The target is a bacterial SRPBCC domain-containing protein.

Target sequence: MKVVEVRRTIDAPPGKVWAILTDAKALQSSRLGITRIEGDIAPGSRFKLWAEVSPDRAFSLRVAECEANRHMVWEGGMPLGLFTGRRHYHLTPAGGGTELHIREEFTGLLSGLIWKSMPDLNPAFNQMADGVKRLAEGGRVEP

Starting nanobody binder, numbered sequentially along the chain: QVQLVESGGGLVQPGRSLRLSCAASGYTISGSPVAWYRQAPGKQRELVASIISESLIVYADSVKGRFTISRDNGKNTVYLQMNSLKPEDTAVYYCNVDGFQYWGQGTQVTVSS

This is the structural model for those sequences.
């Protein structure tokens, strides 16, 4: 199993952080490392995401778990146990703010091979977490 | 409406070749993973070949050196060239685009004397 994760303390309540994470328009326009999203980020929905690290490759994702203001999972990969990426978003209240934890786990028979072909994801994870923090703490989220 | 239509299957003698095609409509395959899977009678569906990314193409061990997956983005079509066919290649072959989401209806390949 291969893992990438990042944590940030955000001086904003979980509801504001959640609104950013579920707003496809905001995620595309705020230099979070996401170039394009097609579809909605809502319970059980599917959407496609393009990232700066792989601009010509669409990632097809499902919102596999969703507990508003608390926890969300994006899931994608290949069928038949060949490859699964699960990205967890955990929001924990911390005094008037939020601890954001983003963790992605890669599993399946081809995960080792696919991992070797991927760029280092740590810069992209830090970029996203910093952007979410920036937006939640004072940046504007466009409707 | 997304549709994947496989063609090119049939009955052939061992040692011969077939080329499978999967024409996509309602969905642009450029930038998406594409794959061929197969299912023989009484067996589970298995991966045959996939273009996971521009730099990563994988094959099942049983078909390496004999089968080649390719795509033509201009024609929005995925191909499987199958050379040196063996009786154990007999199966329904399924095109898959975008991982979990889009499957063709399948095309039968039968390799028999």
């Amino acid at each position: 199993m291969k893992v990438v994760e990042v944590r940030r303390t955000i001086d904003a309540p979980p509801g504001k952080v959640w609104a950013i994470l579920t707003d496809a328009k905001a995620l595309q326009s705020s230099r979070l490392g996401i170039t394009r999203i097609e579809g909605d980020i809502a319970p059980g929905s599917r959407f496609k995401l393009w990232a700066e690290v792989s601009p010509d490759r669409a990632f097809s994702l499902r919102v596999a778990e969703c507990e508003a203001n608390r926890h969300m999972v994006w899931e994608g990969g290949m069928p038949l146990g060949l490859f699964t990426g699960r990205r967890h978003y955990h929001l924990t209240p911390a005094g008037g703010g939020t601890e954001l934890h983003i963790r992605e786990e890669f599993t399946g028979l081809l995960s080792g091979l696919i991992w070797k072909s991927m760029p280092d994801l740590n810069p992209a994870f830090n970029q996203m977490a910093d952007g979410v923090k920036r937006l939640a703490e004072g940046g504007r989220v466009e409707p | 409406q997304v549709q994947l239509v496989e063609s090119g299957g049939g009955l052939v003698q061992p040692g011969r070749s077939l080329r499978l095609s999967c024409a996509a409509s309602g969905y642009t395959i450029s930038g998406s993973p594409v794959a061929w899977y197969r299912q023989a009678p009484g067996k589970q569906r298995e991966l045959v070949a996939s273009i996971i990314s521009e730099s990563l193409i994988v094959y099942a061990d049983s078909v390496k050196g004999r089968f080649t997956i390719s795509r033509d983005n201009g024609k929005n079509t995925v191909y499987l060239q199958m050379n040196s066919l063996k009786p154990e290649d007999t199966a329904v072959y399924y095109c898959n685009v975008d991982g979990f989401q889009y499957w063709g209806q399948g095309t039968q390949v039968t390799v028999s004397s």

Every structure and outcome here is a computed prediction rather than a laboratory measurement.

Do Y27R, I52E, D98S and G99S together make the binder less sticky in the model? Binder Tyr27 hydrogen-bonds to and rests against target Lys48, while Ile52 sits on target Met78 and Ile114. Binder Asp98 hydrogen-bonds to target Ser60, and Gly99 grazes target Gly77 and Pro79.

Prediction: Yes, far less sticky than the starting design, which remains the incumbent, or best so far. No reliable binding arrangement emerges. Arginine near a lysine and glutamate on a hydrophobic patch are both plausible liabilities, but neither can be singled out.

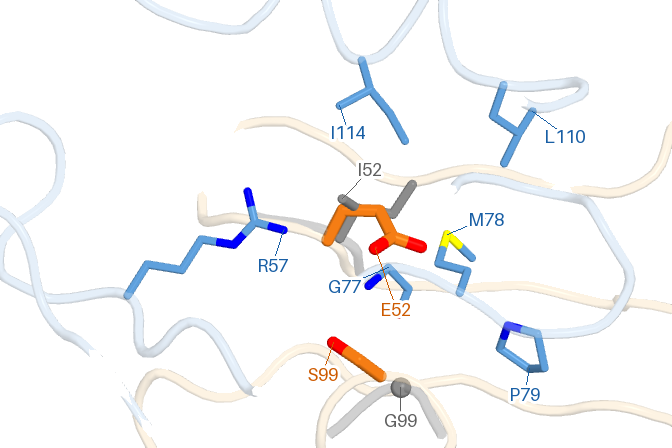
I52E and G99S are overlaid on the incumbent's pose near target Met78, Ile114 and Gly77, with old side chains gray, new ones orange and target residues blue. Each close-up shows one of several predicted models, with close polar atoms joined by dashes; some don't hold up in repeat predictions, and the text doesn't count them.

Is V58I bad news for predicted binding? Binder Val58, in CDR2, only brushes Leu110 and Leu113 on a target helix.

Prediction: No, it is neutral news, and valine stays. Isoleucine settles against target Leu113, but a little extra hydrophobic contact here seems to count for little.

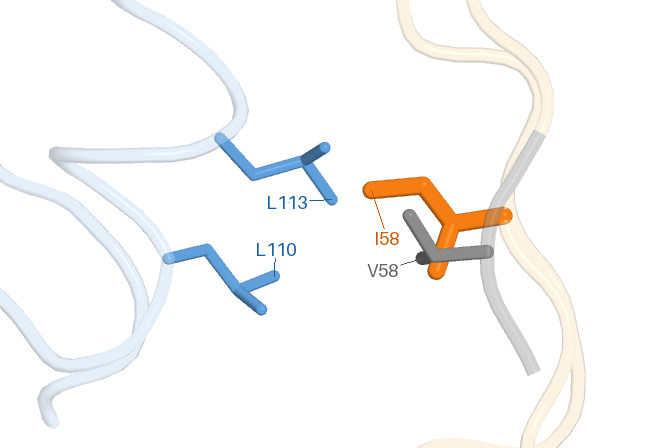
V58I is shown beside target Leu110 and Leu113.

How does S50E alter the modelled interaction? Binder Ser50, in CDR2, makes only glancing contact with target Met78.

Prediction: The interaction is greatly diminished, and the incumbent stands. The variant has no dependable pose, perhaps because a longer, charged side chain cannot fit beside the nonpolar methionine.

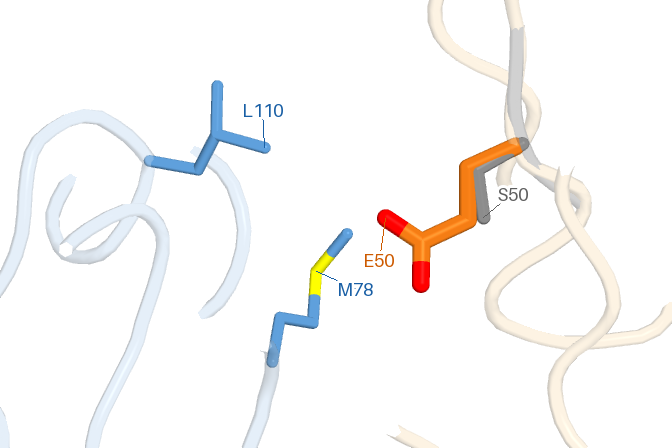
S50E is overlaid on the incumbent's pose near target Met78 and Leu110.

Should a variant with Y27F, S32L, D98E and F100Y be expected to bind worse than the incumbent? Binder Tyr27 and Asp98 hydrogen-bond to target Lys48 and Ser60 respectively. Binder Ser32 has no consistent partner, and Phe100, in CDR3, lies on target Gly76, Gly77 and Pro79.

Prediction: Yes, far worse, so none is kept. The model cannot place this binder with confidence. Removing the Tyr27 hydroxyl or lengthening Asp98 could upset the hydrogen bonds, though the combination hides which mutation matters.

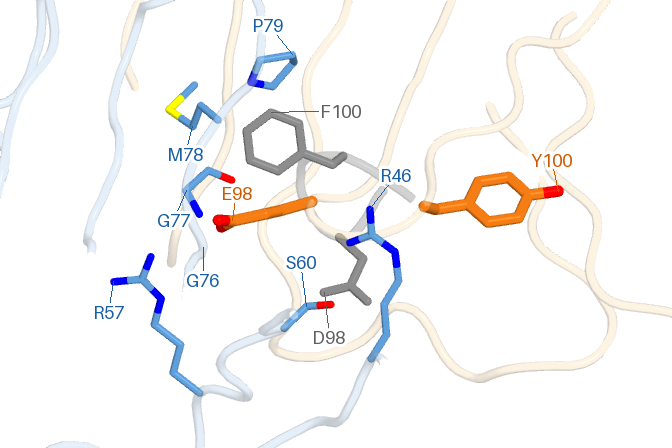
D98E and F100Y are overlaid on the incumbent's pose near target Arg46, Ser60 and Gly76 to Pro79.

True or false: S53F boosts the binder's predicted affinity. Binder Ser53, in CDR2, just reaches target Arg57.

Prediction: False; affinity stays about level, and serine is retained. The new ring lies against target Arg57, Ile114 and Met118. These look like suitable partners for an aromatic group, so the contacts do not explain the lack of gain.

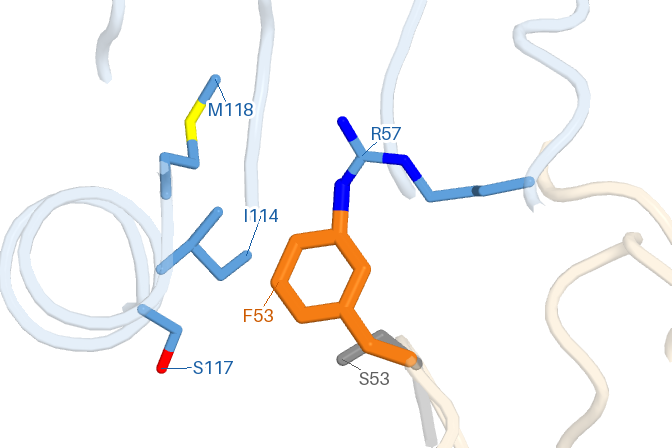
S53F is shown with target Arg57, Ile114, Ser117 and Met118.

Would one anticipate I52V to bind less well than the incumbent? Binder Ile52, in CDR2, nestles against target Met78 and Ile114.

Prediction: Yes, weaker binding is anticipated, and isoleucine stays. Valine reaches the same partners but is one carbon smaller, so it probably fills the hydrophobic space between them less snugly.

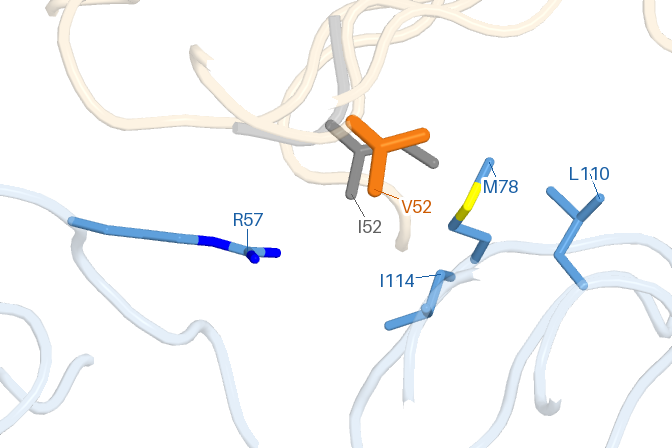
I52V is shown among target Arg57, Met78, Leu110 and Ile114.

With S30R, does the modelled binder become less sticky? Binder Ser30, in CDR1, makes no lasting contact with the target.

Prediction: No, it becomes stickier, and this variant is the new incumbent. Arginine finds no steady partner either, so direct contacts cannot account for the improvement. An effect on loop shape or overall charge is possible.

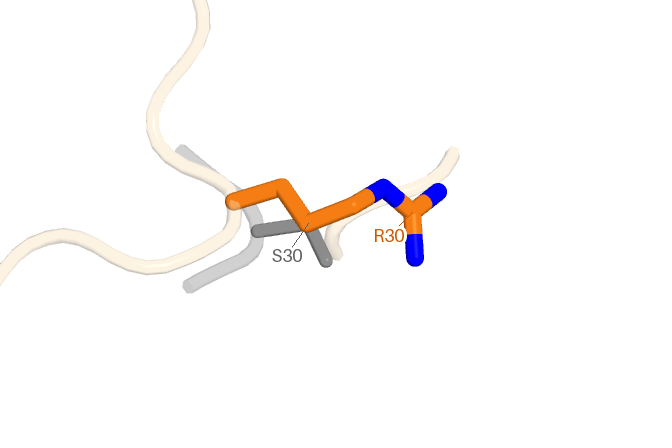
S30R is shown with no target residue close enough to draw.

Does Q101D spell trouble for predicted binding? Binder Gln101, in CDR3, leans on target Arg46 and hydrogen-bonds to target Ser60.

Prediction: Yes, binding suffers, and glutamine is kept. Aspartate holds neither partner, probably because it is too short, even though its charge might have suited the arginine. Binder Phe100 shifts from target Gly77 and Met78 toward Arg46. Binder Asp98 gains packing against target Ser60, while Tyr27 loses its hydrogen bond to target Lys48.

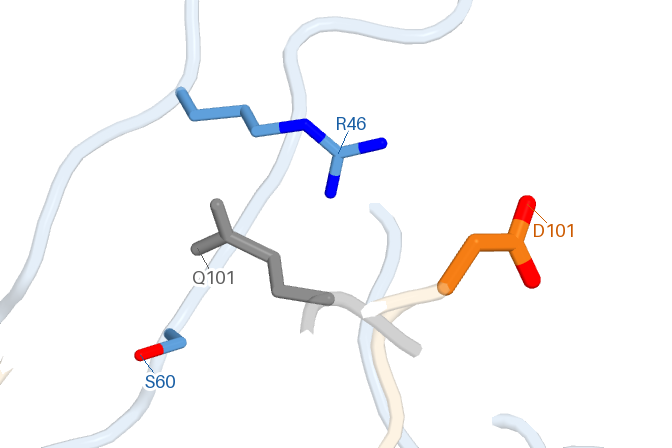
Q101D is shown with target Arg46 and Ser60.

What does F100Y alone do to the modelled interaction? In the incumbent, binder Phe100 covers the target stretch from Gly76 to Pro79.

Prediction: It leaves the interaction essentially unaltered and is not adopted. Tyrosine still covers target Gly77 to Pro79 and adds a hydrogen bond to the Met78 backbone. However, binder Gln101 lets go of target Arg46 and Ser60, and binder Arg45 leaves target Leu80, so gains and losses may cancel.

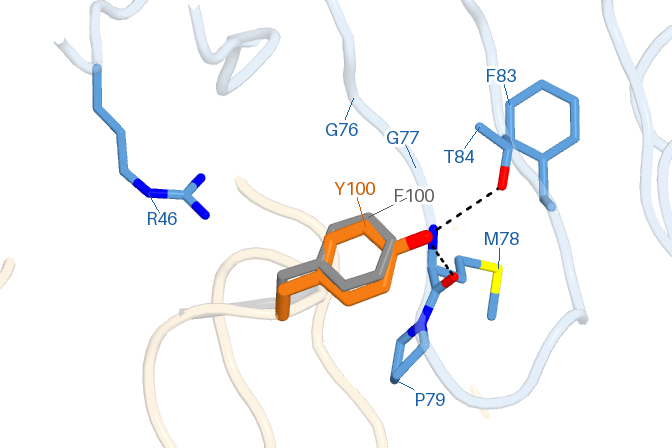
F100Y is shown near target Arg46 and Gly76 to Pro79.

Should L56F be expected to bind worse than the incumbent? Binder Leu56, in CDR2, rests on Leu113, Ile114 and Ser117 of the target helix.

Prediction: Yes, much worse, so leucine stays. Phenylalanine touches the same residues, but binder Gln101, in another loop, loses its hydrogen bond to target Ser60. The bulkier, flat ring may fit the helix poorly and nudge the whole binder, although the contacts only partly explain so large a drop.

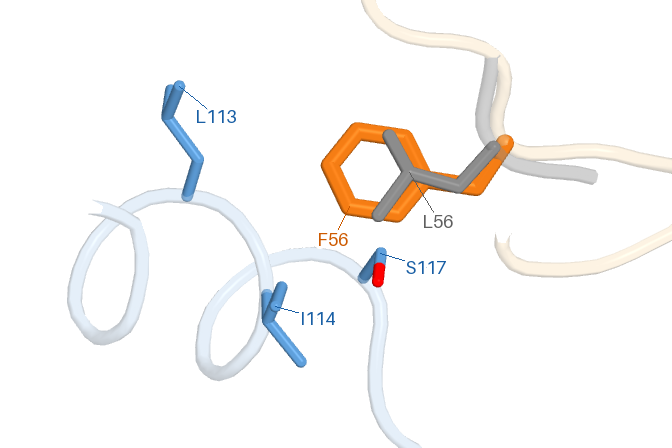
L56F is shown against target Leu113, Ile114 and Ser117.

True or false: S50R raises predicted affinity. Binder Ser50 sits just within reach of target Met78.

Prediction: False; affinity falls sharply, and the incumbent is unchanged. No credible pose is found. Since glutamate and arginine both fare badly here, the likely problem is bulk or buried charge of either sign.

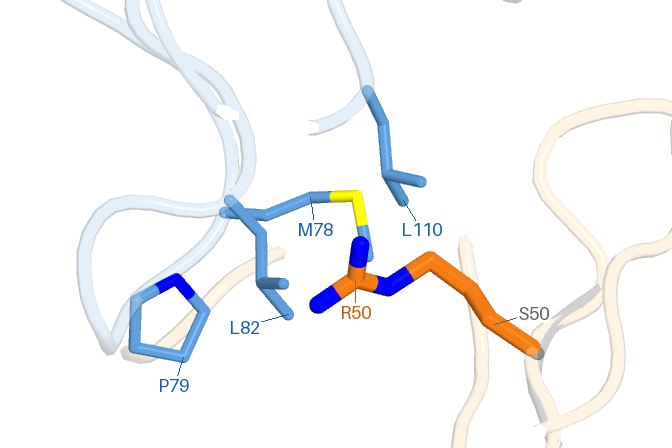
S50R is overlaid on the incumbent's pose near target Met78, Pro79, Leu82 and Leu110.

Would one anticipate weaker binding from P33Q? Binder Pro33, in CDR1, lies against target Arg57.

Prediction: No; one would anticipate better binding, and P33Q joins S30R in the incumbent. Glutamine lies against target Met78, which binder Leu47 now touches too. The backbone of binder Thr28 replaces Tyr27 in hydrogen-bonding to target Lys48. Binder Asp98 trades its hydrogen bond to target Ser60 for packing, and Phe100 leaves target Gly77. Releasing proline's backbone constraint may let the binder settle more closely around the methionine.

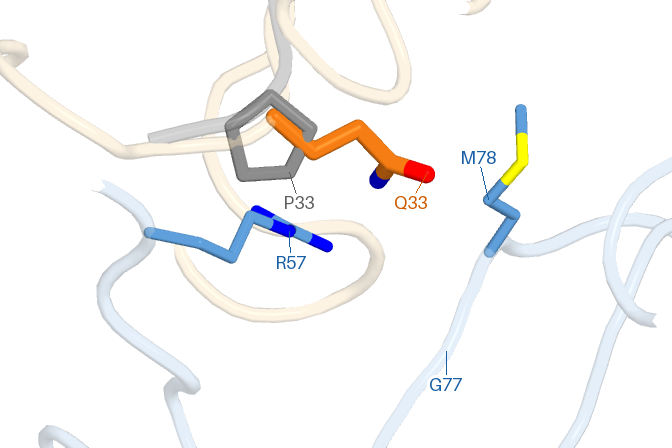
P33Q is shown with target Arg57, Gly77 and Met78.

Does D98N make the binder less sticky in the model? Binder Asp98, in CDR3, now sits against target Ser60.

Prediction: Yes, far less sticky, and aspartate is kept. Asparagine only skims target Ala58 and Ser60. Binder Tyr102 gains a hydrogen bond to target Lys48, but the backbone bonds from binder Thr28 to target Lys48 and binder Gly31 to target Ala58 disappear, as does binder Leu47's contact with target Met78. The two side chains are nearly the same size, which suggests that the negative charge matters on this lysine- and arginine-bearing face.

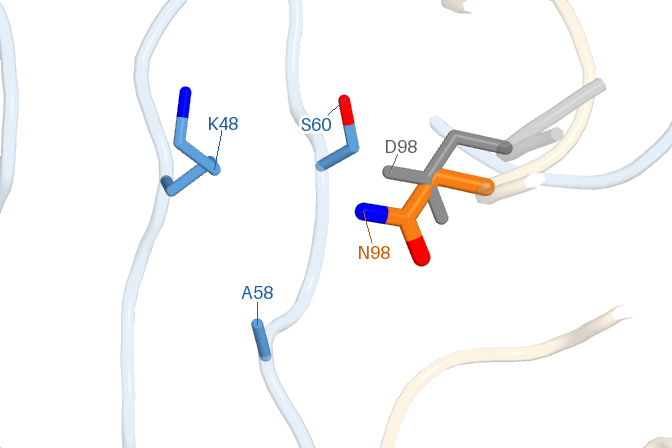
D98N is shown with target Lys48, Ala58 and Ser60.

Is G31D bad news for modelled binding? Binder Gly31, in CDR1, forms a backbone-to-backbone hydrogen bond with target Ala58.

Prediction: No, it makes little difference, and the incumbent stands. Aspartate preserves that bond, hydrogen-bonds to target Trp50 and presses on Arg57 and Ala58, while binder Ser53 also meets target Arg57. The cost of drawing a charged group out of water may offset these additions.

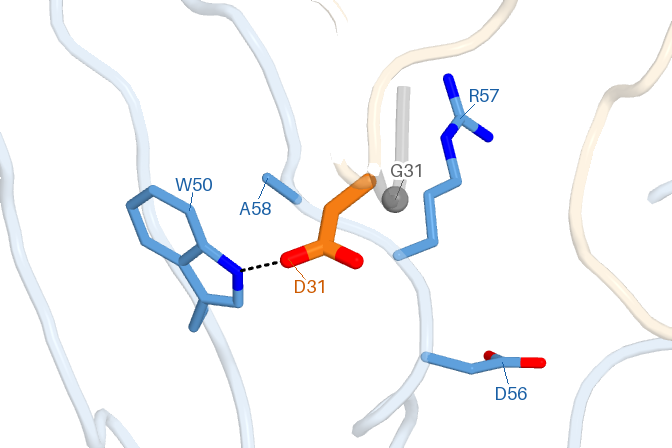
G31D is shown with target Trp50, Asp56, Arg57 and Ala58.

How do G31D, E54P, I57T and F100L together alter the computed interaction? Binder Gly31 has its backbone bond to target Ala58, and Glu54, in CDR2, lies near the like-charged target Asp56. Neither binder Ile57 nor, in this incumbent, Phe100 holds a steady contact.

Prediction: The interaction is enhanced, and all four mutations enter the incumbent. Binder Asp31 keeps the backbone bond, hydrogen-bonds to target Trp50 and lies along Asp56, Arg57 and Ala58, despite sharing Asp56's charge. Binder Pro54 rests on target Asp56, Leu100 reaches target Arg46, and Thr57 stays unengaged. Binder Tyr27 gains a hydrogen bond to target Ser60. Removing Glu54's repulsion is a plausible contributor, but no mutation can take sole credit, and G31D alone is neutral.

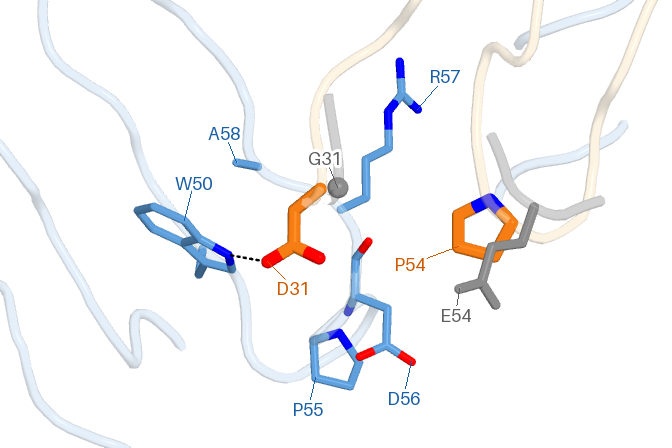
G31D and E54P are shown with target Trp50 and Pro55 to Ala58.

Should G99E be expected to bind worse than the incumbent? Binder Gly99, in CDR3, now makes a backbone-to-backbone hydrogen bond with target Gly77.

Prediction: Yes, far worse, so glycine remains. Glutamate hydrogen-bonds to the target Gly77 backbone and touches Gly77 and Met78, but the pairing of the two backbones is gone. That close approach probably depends on glycine's small size and flexibility.

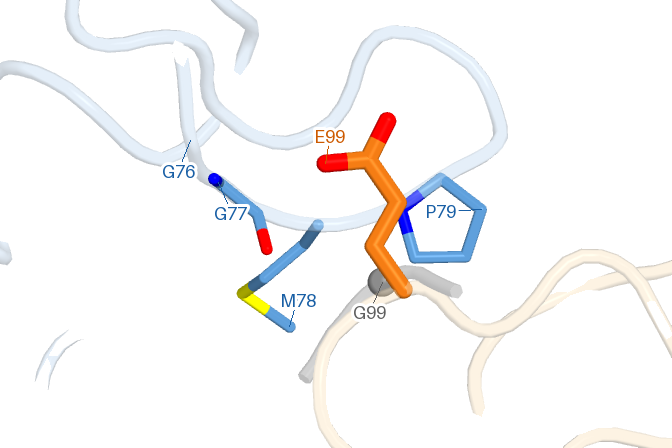
G99E is shown beside target Gly76 to Pro79.

True or false: D98Y increases predicted affinity. Binder Asp98 is still resting against target Ser60.

Prediction: False; affinity drops steeply, and aspartate stays. Tyrosine spreads over target Gly76 to Met78, hydrogen-bonds to the Gly77 backbone, and uses its own backbone to bond with target Ser60. Meanwhile binder Gln33 leaves target Met78, Leu100 leaves target Arg46, and Ile52 loses a backbone hydrogen bond to target Arg57. The ring probably displaces its neighbors and, like asparagine, it lacks the charge.

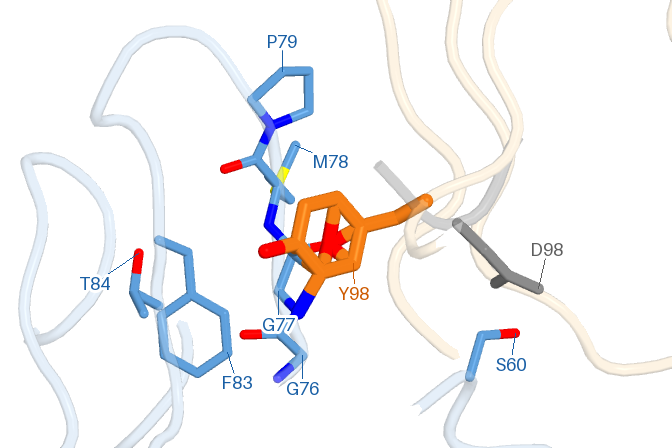
D98Y is shown with target Ser60, Gly76 to Pro79, Phe83 and Thr84.

The best design overall carries S30R, G31D, P33Q, E54P, I57T and F100L. It has a confidently modelled interface and is predicted to bind far better than the starting nanobody.

Final sequence: QVQLVESGGGLVQPGRSLRLSCAASGYTIRDSQVAWYRQAPGKQRELVASIISPSLTVYADSVKGRFTISRDNGKNTVYLQMNSLKPEDTAVYYCNVDGLQYWGQGTQVTVSS

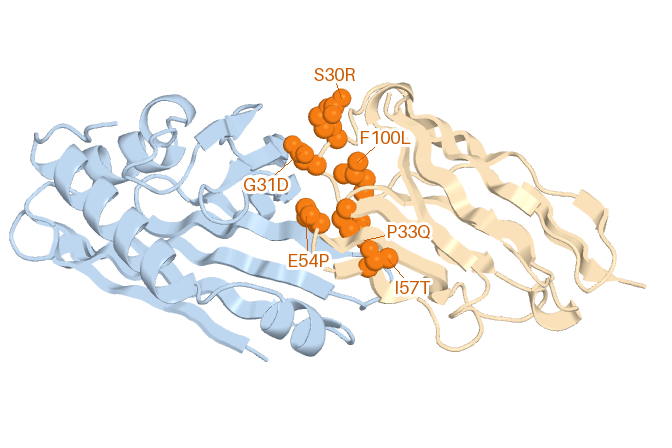
The whole final complex is shown with the target pale blue, the binder pale orange and the side chains that differ from the start as orange spheres.

Against this target, the predictions favor a closely fitted hydrophobic core. Binder Ile52 and Leu56 cover target Met78 and the helix at Leu113, Ile114 and Ser117, with Gln33 also meeting Met78. The binder's framework residues Tyr37, Arg45, Leu47 and Trp103, never varied here, cover target Met78 to Leu82. Binder position 50 does best as a small, uncharged serine.

Around that core, the predictions favor polar contacts and close backbone pairing. Binder Tyr27, Thr28 and Ser32 engage target Lys48, Asp31 bonds to target Trp50 and Ala58, and Gly99 pairs with target Gly77. Aspartate is preferred at binder position 98, beside target Ser60, and glutamine over aspartate at 101. Binder Arg30 helps for reasons the contacts do not reveal, while Pro54 by target Asp56 and Leu100 by target Arg46 are supported only as part of a group.

The predictions argue against long charged residues at binder position 50, shrinking Ile52, an aromatic ring at 56, removing the charge at 98 and replacing Gly99 with glutamate. Extra contacts at 53 or 58 bring no predicted gain, so preserving the existing fit appears to matter more than touching more of the target.